Fitting a nanobody to a Rhizorhabdus response regulator

How does a binder grip a surface that is both greasy and charged? This site on a Rhizorhabdus response regulator mixes hydrophobic side chains, which favor burial, with acidic ones, which are costly to bury without polar partners.

The target sequence: MDSQSRDSVVLRMKILFIDDDRMLLGVVGEMLSGIGHQVEMISDPYEAILYSQNKLFDIDLIIADIHMPKMSGITVVRKIREMHPDVAAIFLTGNVDIAVPGTVLRKPCTLAGLEKAIAEVAGGRRQGMVFQA

The starting nanobody: QVQLQESGGGLVQAGGSLRLSCAASGQTSRIIAMGWFRQAPGKEREFVALIRSSSGRTYYADSVQGRFTISRDNAETTVYLQMNSLKPEDTAVYYCAARVRRPDGGLPHITYWGQGTQVTVSS

Structure prediction before any mutation:
């Protein structure tokens, strides 16, 4: 790949995907793997937090469902960020009116929506680099 | 762009101590954290200890809390793992790692790994 594709190509990420809906985990996890990412799929938020502590440098991005019975995705990400303060997160929701600390993607997830959200969080700019000289 | 050079592994009796060192060179200003991981035969590599570059804050796996101490030199380019009260279950290859920001600020962050050093704790 040459320089003209650098901003349109997202590098492979190690993604921790957290959602209590196991069918959605499988479907979206396969979409993410299909476009080249390494995906750890965890349905239990407590297990996800433990995983993050044991796999500290093996997580580039968290994708978390907001509404989960045992613990909200917002709380899960906050707890993970105690050791990973810079980890990027995308939140999945069926509800459009929730204020969240980060990027939000509405359900149902499409591959194009996932790709766009990932590209936005993966971008290498504090908003100056897209316009490189 | 970051090179890691480890030292200090070896054979030690249970209850003994070892100190591991890891010197980082190259573009060290973008290092956001350095740490130690270990891998015992037949097991997955696991987290041991971490020190964050900006805050100096330290974190430890439960299995080593209170026995191991991670620290860094004044230049913040060498990290140490002081390993006290060693147990046979601490036997593993220990890897230094550095998590580094990309020059463009994008994701993923880059992880550089050392070659590993063997620590063997005999009973």
């Amino acid at each position: 790949m040459d320089s003209q594709s650098r901003d349109s190509v997202v590098l492979r990420m190690k993604i921790l995907f957290i959602d209590d809906d196991r069918m959605l985990l499988g479907v979206v996890g396969e979409m993410l793997s299909g476009i080249g990412h390494q995906v750890e799929m965890i349905s239990d938020p407590y297990e996800a937090i433990l995983y993050s502590q044991n796999k500290l440098f093996d997580i580039d991005l968290i994708i978390a469902d907001i509404h989960m019975p045992k613990m909200s995705g917002i709380t899960v990400v906050r707890k993970i960020r105690e050791m990973h303060p810079d980890v990027a997160a995308i939140f999945l929701t069926g509800n459009v009116d929730i204020a969240v600390p980060g990027t939000v993607l509405r359900k149902p997830c499409t591959l194009a929506g996932l790709e766009k959200a990932i590209a936005e969080v993966a971008g290498g700019r504090r908003q100056g680099m897209v316009f490189q000289a | 762009q970051v090179q890691l050079q480890e030292s200090g592994g070896g054979l030690v009796q249970a209850g003994g101590s070892l100190r591991l060192s890891c010197a980082a060179s190259g573009q060290t200003s973008r290092i956001i954290a350095m740490g130690w991981f270990r891998q015992a035969p037949g097991k997955e590599r696991e987290f041991v200890a971490l020190i964050r570059s900006s805050s100096g804050r330290t974190y430890y796996a439960d299995s080593v809390q209170g026995r191991f101490t991670i620290s860094r030199d004044n230049a913040e380019t060498t990290v140490y793992l002081q390993m006290n009260s060693l147990k046979p279950e601490d036997t593993a290859v220990y890897y230094c790692a550095a998590r580094v920001r990309r020059p463009d600020g994008g994701l993923p962050h880059i992880t550089y790994w050392g070659q590993g050093t063997q620590v063997t704790v005999s009973s």

Numbering runs sequentially along each chain rather than following an antibody scheme. All structures here are modeled, and every verdict on binding is a prediction, not a measurement.

At the start, the nanobody surrounds target F57 with A33, F37, L50, A97, R99 and T111. Its R52 and R99 form salt bridges with target D86 and D60, respectively. Each variant is compared with the working design, the best so far.

Problem: What does Y59Q+G106P do to CDR2 and CDR3?

Solution: Predicted affinity decreases. Binder Q59 still touches target M83 but lacks the tyrosine's hydrogen bond to the target's E82 backbone. P106 adds packing on target A122 and G123, while the framework loses contacts with target K55, L56 and M83. Both mutations are dropped.

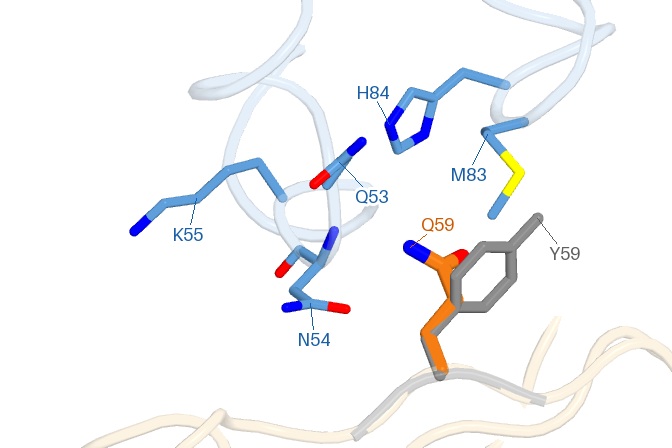
Y59Q near target K55, M83 and H84, with the old binder laid onto the new pose, the old side chain gray, the new one orange and target residues blue. Dashes in these pictures mark polar contacts in a single prediction; the discussion ignores those that don't recur across predictions.

Problem: How does A97W+A98T fare at the base of CDR3?

Solution: It is computed to be strongly unfavorable. Binder W97 touches target F57 as alanine did, and T98 gives up a marginal contact there. However, binder A33 loses target F57, and binder F37 and F47 lose target L56. The bulky indole probably crowds this patch.

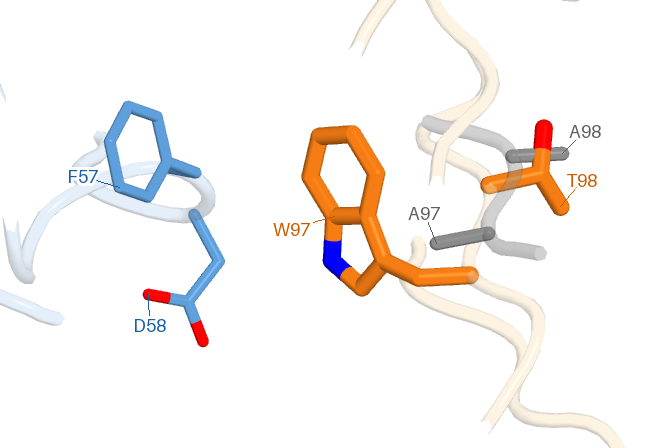
A97W+A98T beside target F57 and D58.

Problem: Further along CDR3, what comes of R102Q+L107Y?

Solution: The pair lowers predicted affinity. Binder Y107 keeps leucine's backbone hydrogen bond with target A122, trades target M13 for A88 and V121, and hydrogen bonds to the target's D86 backbone. Q102 no longer grazes target L11, and binder R52 loses its salt bridge. With gains and losses mixed, the cause is unclear.

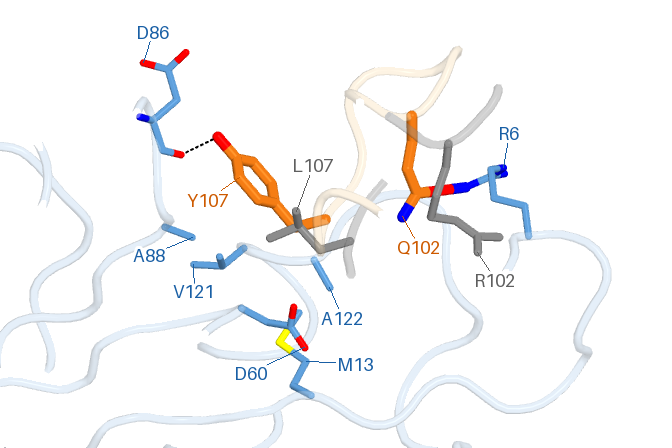
R102Q+L107Y with target M13, D86, A88, V121 and A122.

Problem: What happens when CDR3 takes R99G+D104Y?

Solution: Predicted affinity falls sharply, and no reliable pose emerges. Binder D104 had no stable contact, but R99 packed on target F57, hydrogen bonded to the target's F57 and I59 backbones, and paired with its D60. Glycine has no side chain for this work, making it the likely culprit.

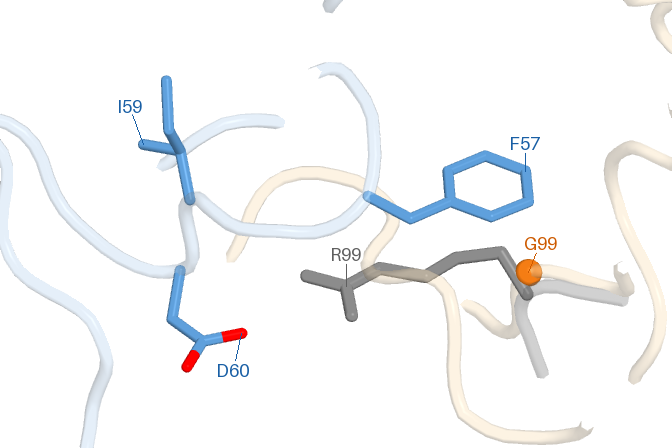
R99G near target F57, I59 and D60, with the variant laid onto the earlier design's pose.

Problem: What about A97S+R102Y, also in CDR3?

Solution: This is computed to be highly unfavorable, with no trustworthy placement of the binder. Its A97 had rested against target F57, while R102 only brushed target L11. A hydroxyl may be unwelcome beside the phenyl ring, but either mutation could be responsible.

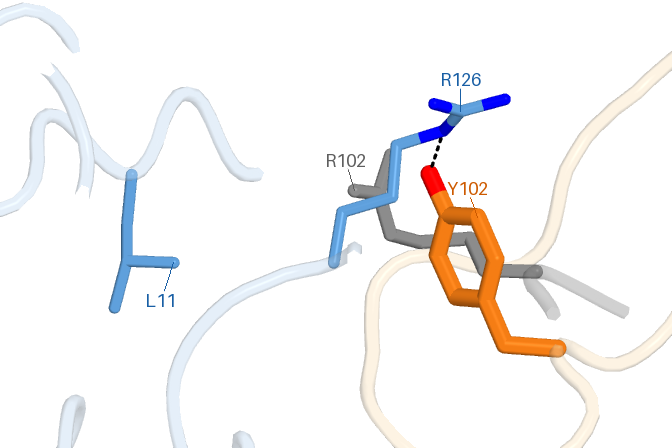
R102Y with target L11 and R126.

Problem: What does R101Q+D104L, removing two CDR3 charges, do?

Solution: Predicted affinity holds roughly steady. Neither position has a lasting target contact before or after. Binder R45 gains a salt bridge with target D58 to no evident benefit, and the starting sequence remains the working design.

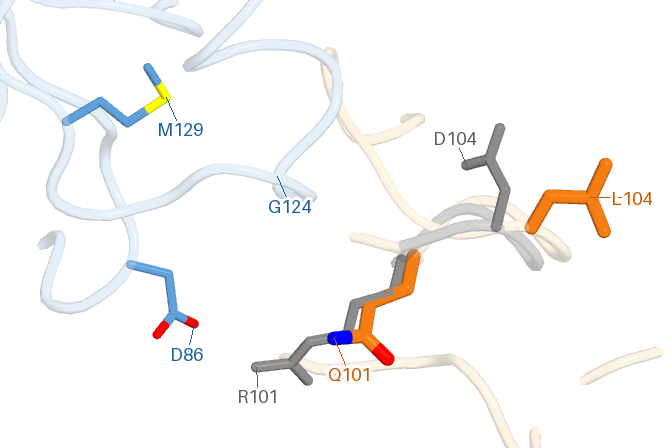
R101Q+D104L with target D86, G124 and M129.

Problem: How does the CDR3 pair D104E+G106P perform?

Solution: Predicted affinity goes down. Binder E104 stays off the target, like the aspartate, while P106 again packs on target A122 and G123. The contacts do not explain the decline. Both proline variants suffer, so a restricted loop backbone is a plausible cause.

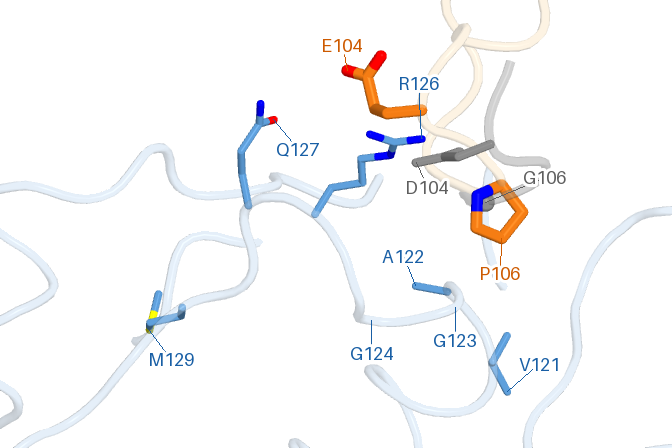
D104E+G106P near target A122, G123 and G124.

Problem: What follows from R52D+L107F, spanning CDR2 and CDR3?

Solution: Predicted affinity drops steeply, leaving no dependable pose. Binder R52 had packed on target P85 and paired with target D86, which an aspartate may repel. Binder L107 had lain against target M13 and A122, and the phenylalanine's share of the damage is unknown.

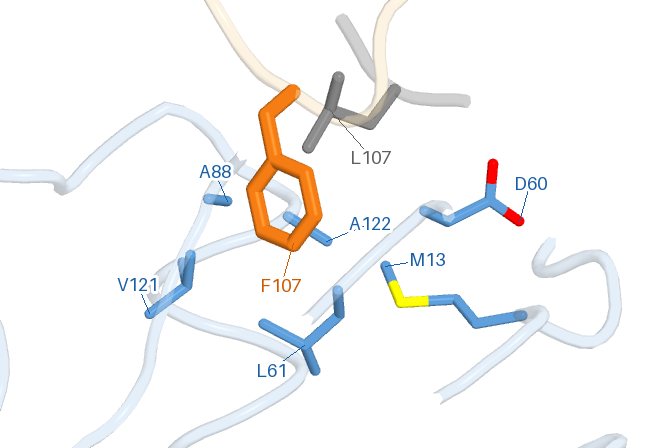
L107F with target M13, A88, V121 and A122.

Problem: What does D104Y do alone?

Solution: It is computed to be about neutral and is not kept. Neither side chain settles against the target. This strengthens the inference that losing binder R99 caused the collapse of R99G+D104Y.

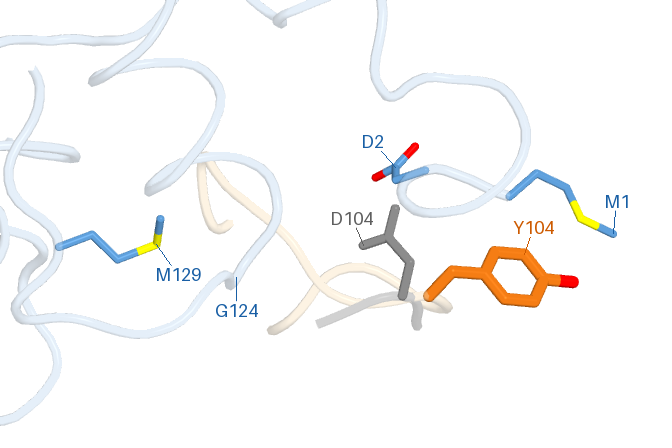
D104Y with target M1, D2, G124 and M129.

Problem: How does A33K+A98E, placing charges in CDR1 and CDR3, turn out?

Solution: Predicted affinity increases, and this becomes the working design. Binder A33 merely packed on target F57. K33 keeps that contact, hydrogen bonds to the target's F57 backbone and H84, and forms a salt bridge with its D86. Binder R99 also pairs with target D86, while R52 lets go.

Lysine seems suited to this spot, with a hydrocarbon stem for the ring and a charged tip for the polar groups. Binder E98 only skims target F57, but its contribution cannot be separated.

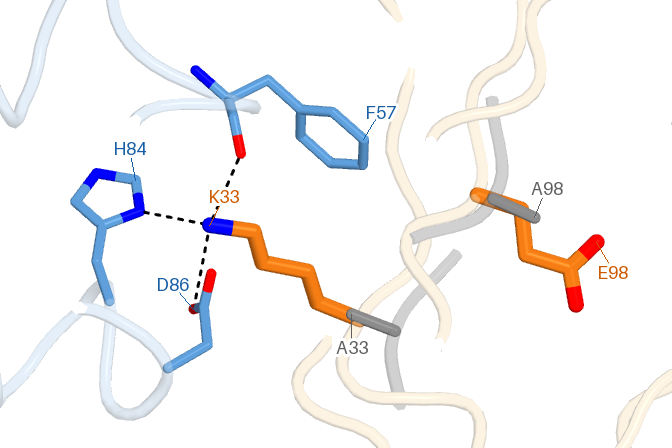
A33K+A98E with target F57, H84 and D86.

Problem: What is the effect of G35S+L50Y in CDR1 and CDR2?

Solution: A large decrease in predicted affinity follows. Binder S35 presses on target F57, which glycine hardly reached. Position 50 leaves that ring, with tyrosine lying on target M83 and H84 and hydrogen bonding to the former's backbone. Binder R99 and H109 lose contacts with target D86, suggesting that the added bulk disturbs the fit.

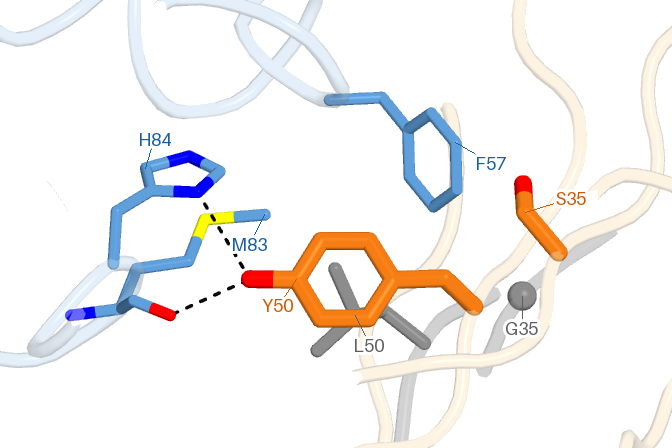
G35S+L50Y with target F57, M83 and H84.

Problem: Late in CDR3, what does H109N change?

Solution: It is computed to be favorable and joins the working design. The backbone hydrogen bond to target D60 persists. Histidine packed on target D86 and bonded to its backbone, whereas asparagine bonds to its side chain. A compact amide probably suits that carboxylate better. Binder I32 also gains packing on target P85.

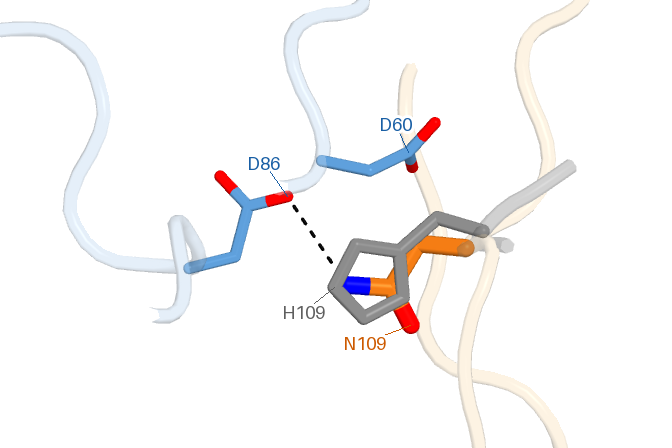
H109N with target D60 and D86.

Problem: How does G106V behave in CDR3?

Solution: Predicted affinity is essentially unchanged, so glycine stays. Valine, like glycine, only grazes target A122. Binder L107 gains target V121, while K33 loses its salt bridge. Position 106 evidently has room for a side chain, consistent with proline's backbone constraint being the earlier trouble.

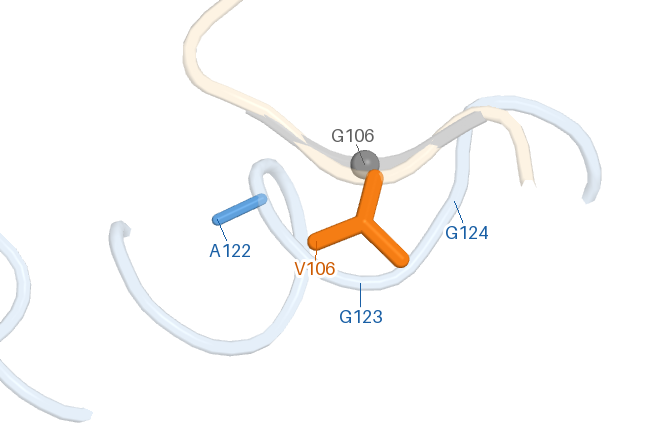
G106V near target A122, G123 and G124.

Problem: What results from K33H+E98L in CDR1 and CDR3?

Solution: The combination is computed to be very unfavorable. Binder H33 still packs on target F57 but makes none of lysine's polar bonds, presumably because it is shorter and mostly uncharged. L98 remains marginal, and binder I32 loses target P85 and D86.

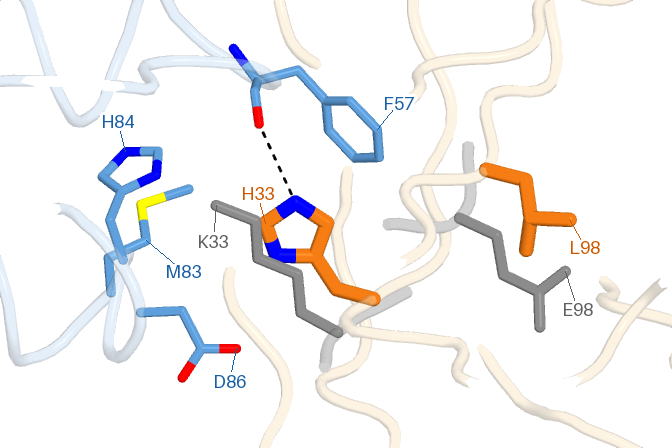
K33H+E98L with target F57, M83, H84 and D86.

Problem: What does R52F+L107R do across CDR2 and CDR3?

Solution: Predicted affinity rises, and both mutations enter the working design. Binder F52 gives up arginine's hydrogen bond to the target's E82 backbone but packs on its M83 as well as P85, a natural setting for an aromatic ring. Binder R107 keeps the backbone bond with target A122, exchanges target M13 for A88, and hydrogen bonds to the target's D86 backbone.

Tyrosine made that last bond too, so it is unlikely to explain the gain alone. Elsewhere, binder R99 and T111 form polar bonds with target D58, while K33 trades its salt bridge for a bond to the target's M83 backbone.

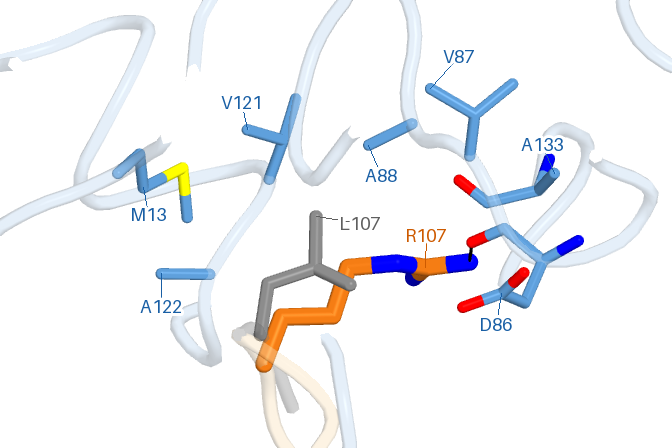
L107R with target M13, D86, A88 and A122.

Problem: How does A97W+R107M fare in CDR3?

Solution: Predicted affinity decreases greatly, and the pose shifts. Binder M107 packs on target M13, D60, A88 and A122 but loses the bond to the target's D86 backbone. W97 still touches target F57, yet binder R99 comes off that ring and F37 loses target L56. This echoes the earlier tryptophan variant and again suggests crowding. Neither mutation is kept.

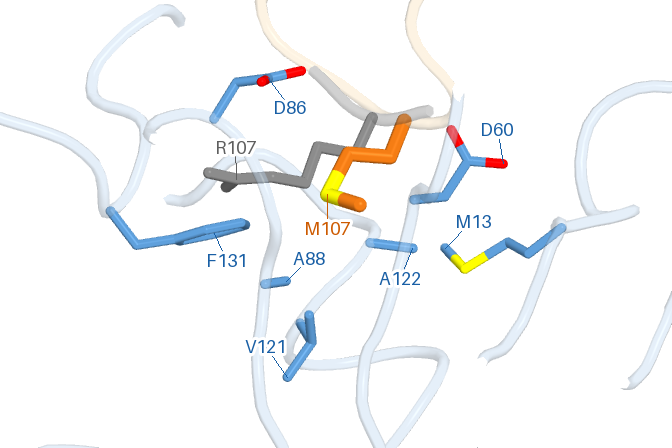
R107M with target M13, D60, D86, A88 and A122.

The best design overall carries A33K+R52F+A98E+L107R+H109N, with a confidently modeled interface and much higher predicted affinity than the start.

Its sequence: QVQLQESGGGLVQAGGSLRLSCAASGQTSRIIKMGWFRQAPGKEREFVALIFSSSGRTYYADSVQGRFTISRDNAETTVYLQMNSLKPEDTAVYYCAERVRRPDGGRPNITYWGQGTQVTVSS

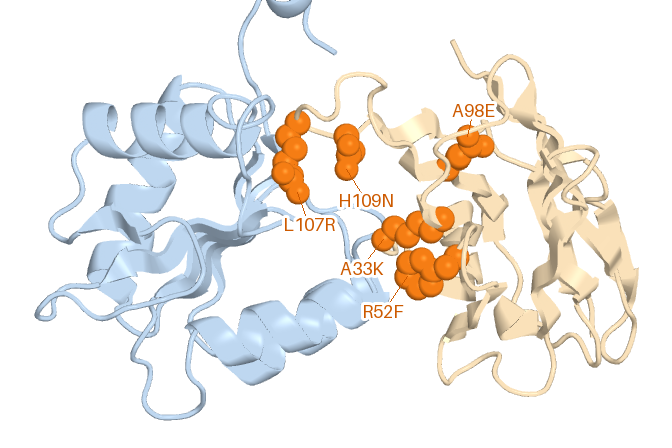
The final complex, with the target pale blue, the binder pale orange and side chains that differ from the start as orange spheres.

The predictions favor a binder that encloses target F57 with F37, W113, a small A97 and the stems of K33 and R99. For the target's acidic D58, D60 and D86, they favor arginine at binder position 99, supported by the neutral hydrogen bonding of N109 and T111. Binder position 33 appears to need a long side chain with a hydrogen bond donor at its tip. Aromatic F47, F52 and Y59 cover target M83, while R107 spans from target D86 to A122.

The predictions argue against bulk or a hydroxyl at binder position 97, glycine at 99, an acid at 52, proline at 106, and enlarging 35 and 50 together, though each warning rests on paired mutations. Binder position 104 offers little to gain.